The target, cAMP-dependent protein kinase from Hyphomicrobiales (possibly a single domain of it), had the sequence: MSIDSELTLLKRLGFFRCLPEEQLRLVVFGAERLTLREGRELFRENQPADSAFVLLGGQIDLYRQFGEEMRNVRALQTGEMIGELALVSKTKRPVSAVAVETSTVLRISRGVFRRILAEYPESARQIRHYLGKDLRALAQKLDAAIH

The starting antibody Fv had the sequence: VH: QVQLQQSGPGLVKPSGTLSLTCAVSGATLNKYLPYSWVRQSPGRGLEWIGGINVKGSAHYSPSLKSRVTMSVDQPKNQFSLHLTSVTAADTAVYYCARGNSYFDYWGQGTLVTVSS VL: DIQLTQSPSSLSVSVGDRVTITCRASQAIDGFFAWYQQKPGKAPKLLLYAVSTLQSGVPSRFSGSGSGTDFTLTISSLQPEDFATYYCQHDGDHIFFGGGTKVEIK

The site comprised strand residues E32, L34, L36, Y63, E69, M70, V98 and R107, together with loop residues R37 to L42, R44, Q47, P48 and E68. Target residues carry no prefix, whereas H: and L: mark the binder's heavy and light chains, each numbered sequentially rather than by an antibody scheme. All structures and changes in binding were predicted computationally, and none was confirmed by measurement.

In the starting model, CDR-H1 lay against the surface around M70, while CDR-H3 ran along G39 and E41. L:F32 rested on L34, L36, R40 and L42, and L:D91 formed salt bridges with R37 and R40. Each mutant was made from, and compared with, the best design so far, termed the incumbent.

Relative to the starting design, L:G92S did not appreciably alter the predicted association with the target. The CDR-L3 glycine had only grazed R37 and R40, and the serine formed a hydrogen bond to R37 through its backbone. That bond brought no evident advantage, and the replacement was not kept.

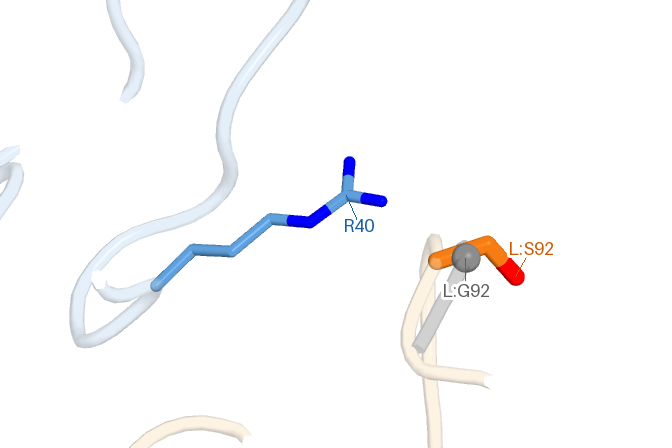
L:G92S is shown beside target R40, with the old side chain in gray, the new one in orange and target residues in blue. In every panel, a dashed line is a polar contact in that particular model; the description keeps to bonds found in a majority of the models.

The sequence containing L:D30A was predicted to bind more tightly and became the incumbent. The CDR-L1 aspartate had lain against L34 and formed a salt bridge with R40, whereas alanine made only slight contact with E32, L34 and R107. Hydrogen bonds appeared elsewhere, from H:H59 to E38, from the H:N100 backbone to R37 and from the L:G92 backbone to R40. Removing a carboxylate near the acidic E32 may have let the binder settle more favorably, outweighing the lost salt bridge.

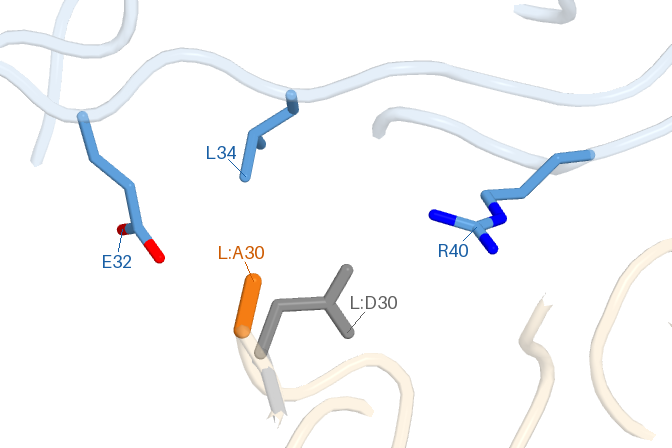
L:D30A is shown with target E32, L34 and R40.

H:P34W + H:S101T + L:Q55P appeared beneficial to predicted binding, and all three were carried forward. In CDR-H1, tryptophan lay against E38 and G39, where proline had made no lasting contact. In CDR-H3, threonine preserved the serine's hydrogen bond to the E41 backbone and added packing against R40 and E41. The CDR-L2 proline gave up a marginal contact with R44. Fuller coverage of the target loop is a reasonable explanation, since a glycine such as G39 leaves room for a broad ring, but no replacement was tested alone.

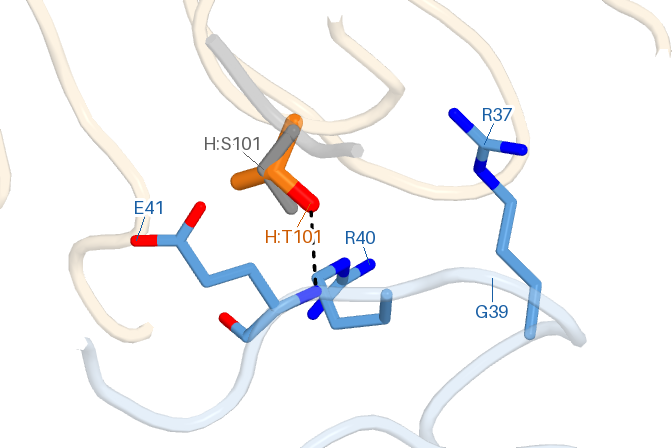
H:S101T is shown with target R37, G39, R40 and E41.

With H:N30D + H:D104S + L:F32S, the modelled complex seemed about as tightly bound, and the incumbent stood. H:S104 lost the salt bridge to R44, and L:S32 lost the ring's packing on L34, L36, R40 and L42. On the other hand, H:D30 added a hydrogen bond to the M70 backbone, H:V2 and H:A27 met E68, and H:N53 bonded to E38. Gains may have offset losses, so the individual replacements were not necessarily neutral.

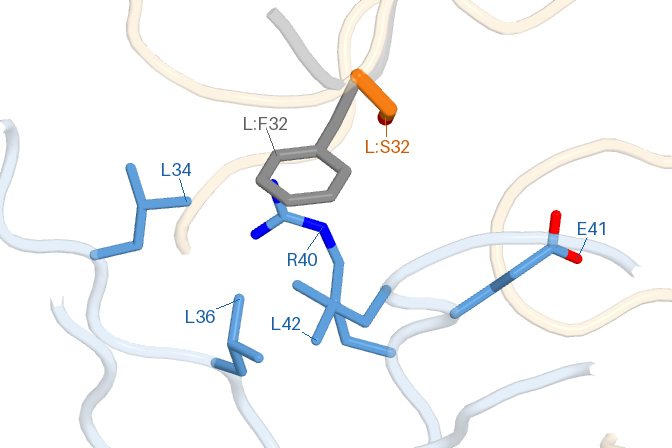
L:F32S is shown with target L34, L36, R40, E41 and L42.

Predicted binding after L:G92S, now made in the updated incumbent, was essentially unchanged. Glycine and serine both bonded to R40 through the backbone, an interaction that requires no side chain. The hydroxyl seemed to add nothing useful in either background, and glycine was retained.

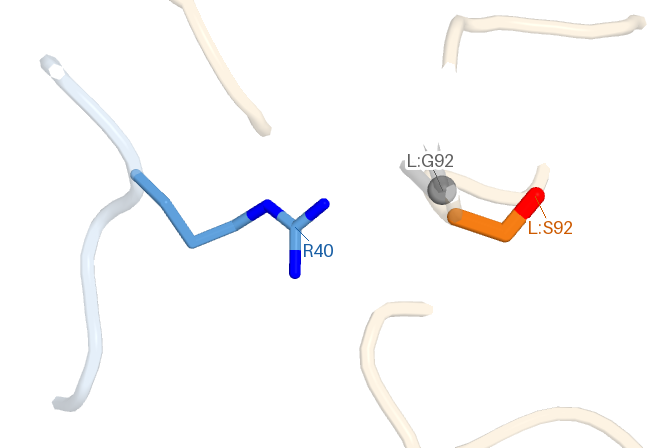
L:G92S is shown next to target R40.

The computed interface after H:N100I was plausibly as stable as before, and the replacement was not adopted. The CDR-H3 asparagine had hydrogen bonded to R37 and to the backbones of E38 and G39. Isoleucine instead lay against R37 and G39, while a salt bridge from H:K31 to D61 and contacts of H:H59 disappeared. Nonpolar packing may have compensated, as hydrogen bonds often yield little net gain once the cost of displacing water is paid.

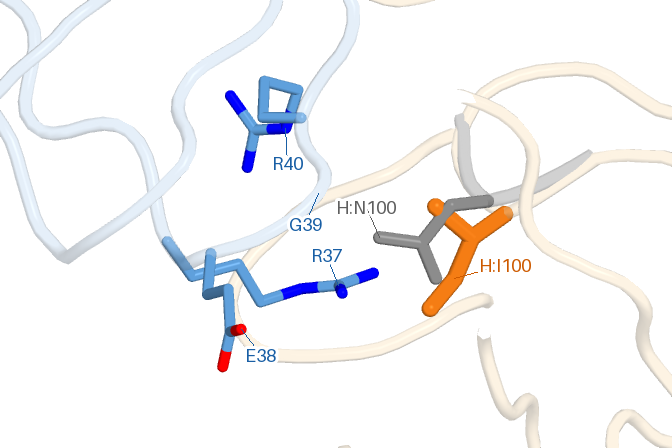
H:N100I is shown with target R37, E38, G39 and R40.

Relative to the incumbent, L:Y49N weakened the predicted association and was discarded. This framework tyrosine had rested on R44 and Q47. The shorter asparagine hydrogen bonded to Q47 but no longer covered R44, and new packing by L:T53 on Q47 did not make up the difference. An aromatic face probably suited these long side chains better than a small amide did.

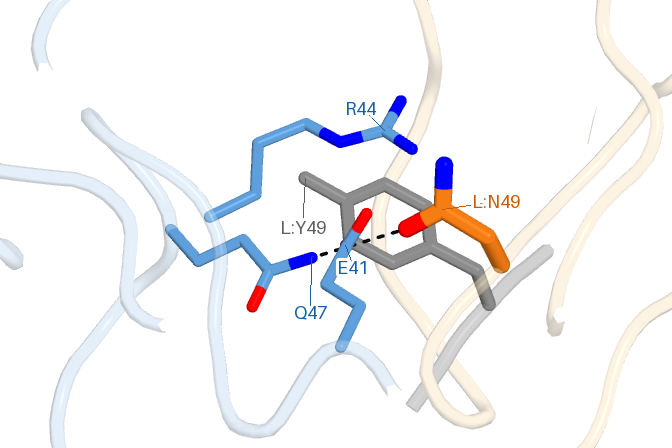
L:Y49N is shown with target E41, R44 and Q47.

The sequence containing L:T53Q was predicted to bind with much the same tightness, so threonine stayed. Both residues only brushed Q47 and P48 from CDR-L2. The longer side chain found no new partner, consistent with a position at the rim of the interface.

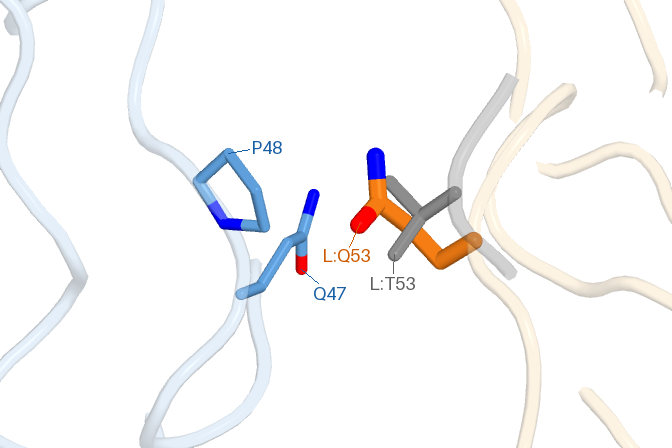
L:T53Q is shown with target Q47 and P48.

H:Y102Q appeared strongly detrimental to predicted binding and was rejected. The CDR-H3 tyrosine had packed against E41, and glutamine exchanged that packing for a hydrogen bond to the same residue. H:H59 also lost contacts with R37 and E38, but that had happened without penalty in H:N100I. Loss of the ring's broad surface was therefore the likelier cause.

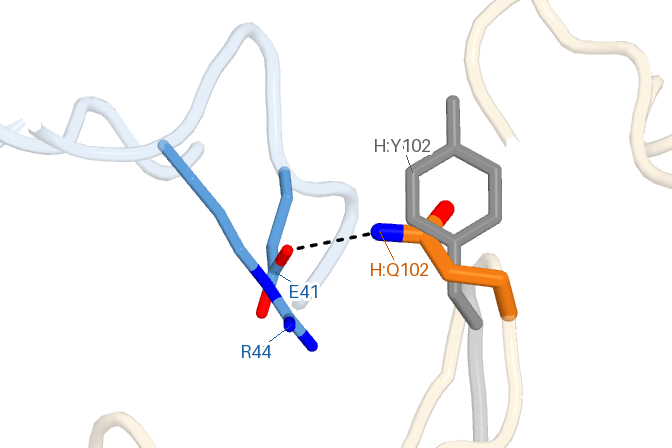
H:Y102Q is shown with target E41 and R44.

With H:H59Y + L:F32Y, the modelled complex seemed much more loosely bound, and neither replacement was kept. In CDR-H2, histidine had bonded to R37 and rested on E38, whereas tyrosine scarcely reached either. L:Y32 gained a hydrogen bond to the E41 backbone but left L34 and L42, and H:N100 lost its bonds to the E38 and G39 backbones. The larger side chains may have disturbed the fit around the target loop, although their effects could not be separated.

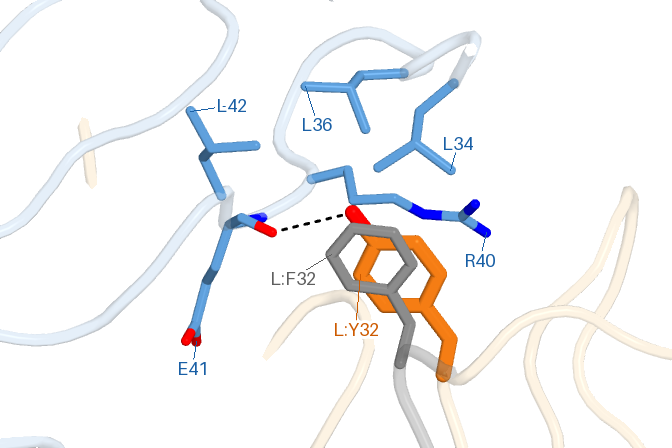
L:F32Y is shown with target L34, L36, R40, E41 and L42.

Predicted binding after H:A27V + H:S57R + L:F32D was greatly reduced, leaving the incumbent in place. H:V27 remained peripheral, and H:R57 turned a hydrogen bond with E38 into a salt bridge. L:D32 lost the phenylalanine's packing, while H:T101 came away from R40 and H:Y102 from E41. Because the mutant containing L:F32S had been tolerated, loss of the ring alone was an incomplete explanation. A charge near the leucine patch, or the bulk of H:R57, may have contributed.

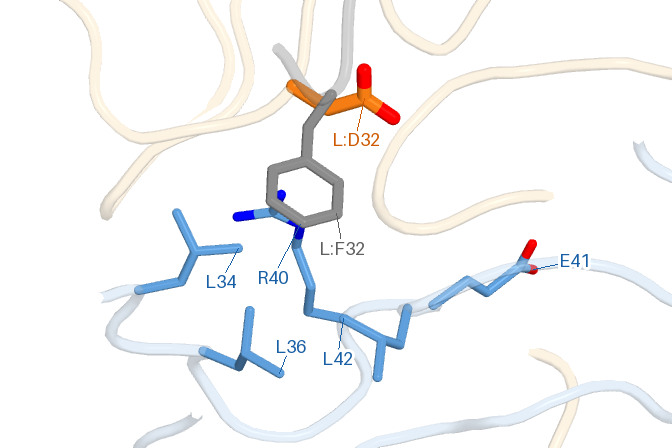
L:F32D is shown with target L34, L36, R40, E41 and L42.

The computed interface after H:L33F + H:N53Q + H:Y102F was plausibly far less stable, and the mutant was set aside. H:F33 lay on M70 as leucine had, and H:Q53 remained marginal near E38. H:F102 rested on R44 instead of E41, while H:Y32 shifted from D61 and N72 toward M70. The hydroxyl of H:Y102 may help to orient its ring, but rearrangement of CDR-H1 by the bulkier H:F33 could equally account for the result.

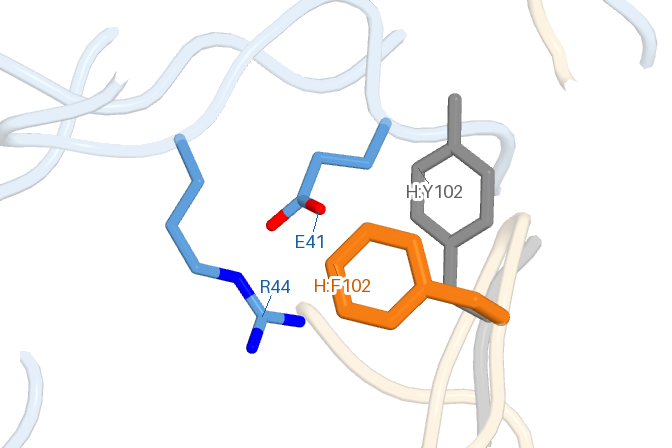
H:Y102F is shown with target E41 and R44.

Relative to the incumbent, H:T101H greatly weakened the predicted association and was not retained. Histidine kept both the packing on R40 and E41 and the bond to the E41 backbone, so its own contacts did not explain the loss. The neighboring H:N100 lost its bonds to R37, although H:N100I had shown these to be replaceable. The imidazole may simply have been too large to fit without straining CDR-H3.

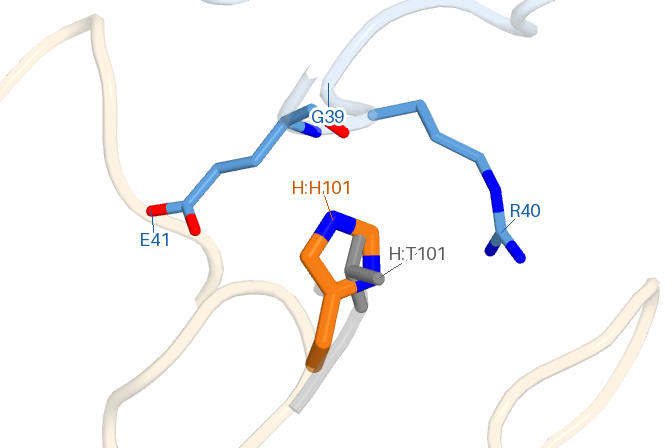
H:T101H is shown with target G39, R40 and E41.

The sequence containing H:N100G was predicted to bind about as tightly, and asparagine was kept. Glycine gave up the side-chain hydrogen bonds but preserved the backbone bond to R37, and the backbones of H:G100, H:T101 and H:Y102 gained bonds to E41. A more flexible loop apparently substituted main-chain interactions for those of the amide.

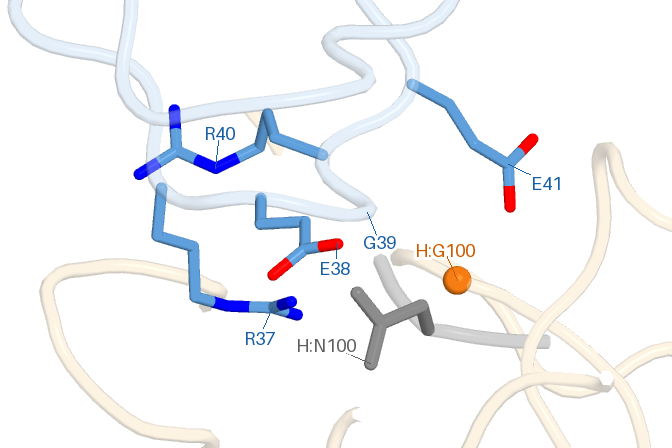
H:N100G is shown with target R37, E38, G39, R40 and E41.

H:T28S + H:K31G appeared beneficial to predicted binding, and this mutant became the incumbent. Both positions lay in CDR-H1. H:S28 lost a main-chain hydrogen bond with E68 and only skimmed E69, while H:G31 traded the lysine's salt bridge with D61 for a backbone-to-backbone bond with M70. H:Y32 moved from D61 and Y63 onto M70, H:L33 reached Y63, and H:V2 met E68. Glycine's conformational freedom may have allowed the loop to reseat, though neither replacement was isolated.

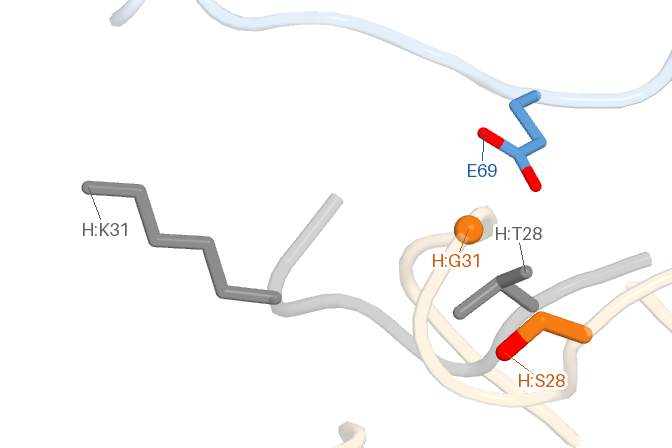
H:T28S + H:K31G is shown with target E69, the old binder being laid onto the new pose.

With H:N53D + L:A30R, the modelled complex seemed far more loosely bound, and the incumbent was unchanged. H:D53 placed a negative charge close to E38. L:R30 formed a salt bridge with E32 and lay against E32 and L34, replacing the alanine's backbone bond to R107. Elsewhere, H:V2 and H:R98 lost E68, and H:Y102 lost E41. Charge repulsion, displacement by the long arginine, or both may have outweighed the new ion pair.

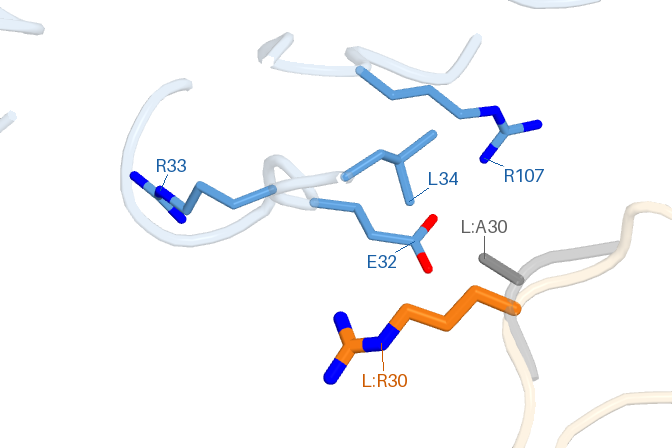
L:A30R is shown with target E32, R33, L34 and R107.

Predicted binding after H:A27Y + H:Y32R was sharply reduced, and the pair was rejected. Locally both residues gained interactions: H:Y27 bonded to the E68 backbone, and H:R32 left M70 to form a salt bridge with D61 and contact Y63 and N72. However, the main-chain bond between H:G31 and M70 disappeared, as did the packing of H:L33 on Y63 and H:V2 on E68. The replacements seemed to undo the CDR-H1 arrangement that had accompanied the earlier gain.

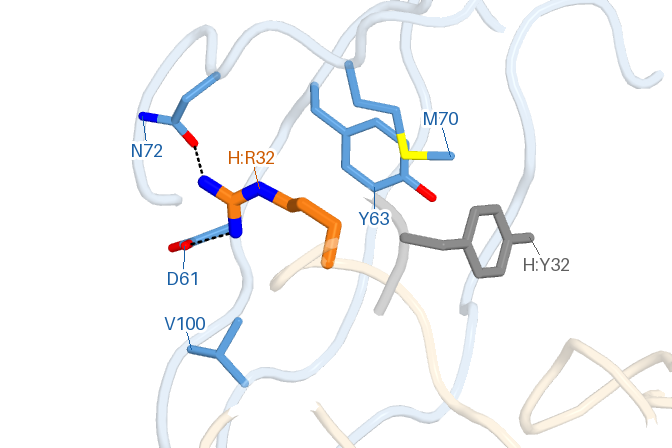
H:Y32R is shown with target D61, Y63, M70, N72 and V100, the old binder being laid onto the new pose.

The best design overall carried H:T28S + H:K31G + H:P34W + H:S101T + L:D30A + L:Q55P. It was predicted to bind far better than the starting Fv, and its interface was modelled with confidence.

Its sequence was: VH: QVQLQQSGPGLVKPSGTLSLTCAVSGASLNGYLWYSWVRQSPGRGLEWIGGINVKGSAHYSPSLKSRVTMSVDQPKNQFSLHLTSVTAADTAVYYCARGNTYFDYWGQGTLVTVSS VL: DIQLTQSPSSLSVSVGDRVTITCRASQAIAGFFAWYQQKPGKAPKLLLYAVSTLPSGVPSRFSGSGSGTDFTLTISSLQPEDFATYYCQHDGDHIFFGGGTKVEIK

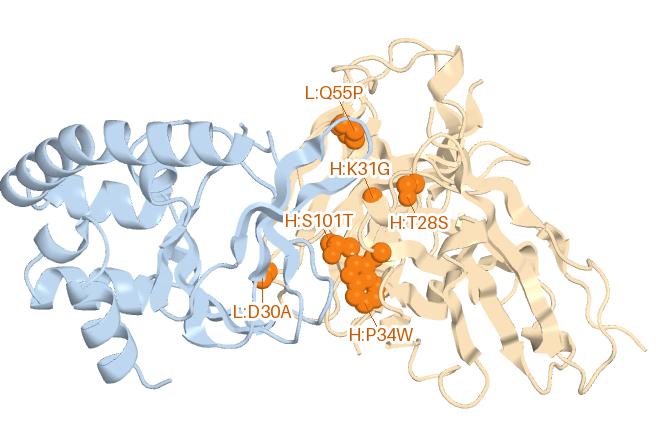
The whole final complex is shown with the target in pale blue, the binder in pale orange and side chains that differ from the start as orange spheres.

Taken together, the predictions favored a binder that fitted closely around the target loop from R37 to R44. Single replacements gave the clearest evidence, supporting tyrosine at H:102 against E41, tyrosine at L:49 against R44 and Q47, compact threonine over histidine at H:101, and alanine over aspartate at L:30. Combined replacements suggested, less directly, tryptophan at H:34 over E38 and G39, phenylalanine at L:32 on the leucine patch, histidine at H:59, and a CDR-H1 in which H:G31, H:Y32 and H:L33 lay along M70 and Y63. The final model also paired L:D91 with R37 and R40, H:D104 with R44, and H:R98 with E68, although none of these charges was tested alone. H:100, L:53 and L:92 tolerated the replacements tried.

The predictions disfavored exchanging the tyrosines at H:102 and L:49 for amides and, with less certainty, placing an acid beside E38 or the leucine patch. Every mutant that introduced an arginine gained a salt bridge yet fared much worse, albeit always alongside other replacements. For this target, the predictions thus favored preserving aromatic packing and close backbone approach over adding ion pairs.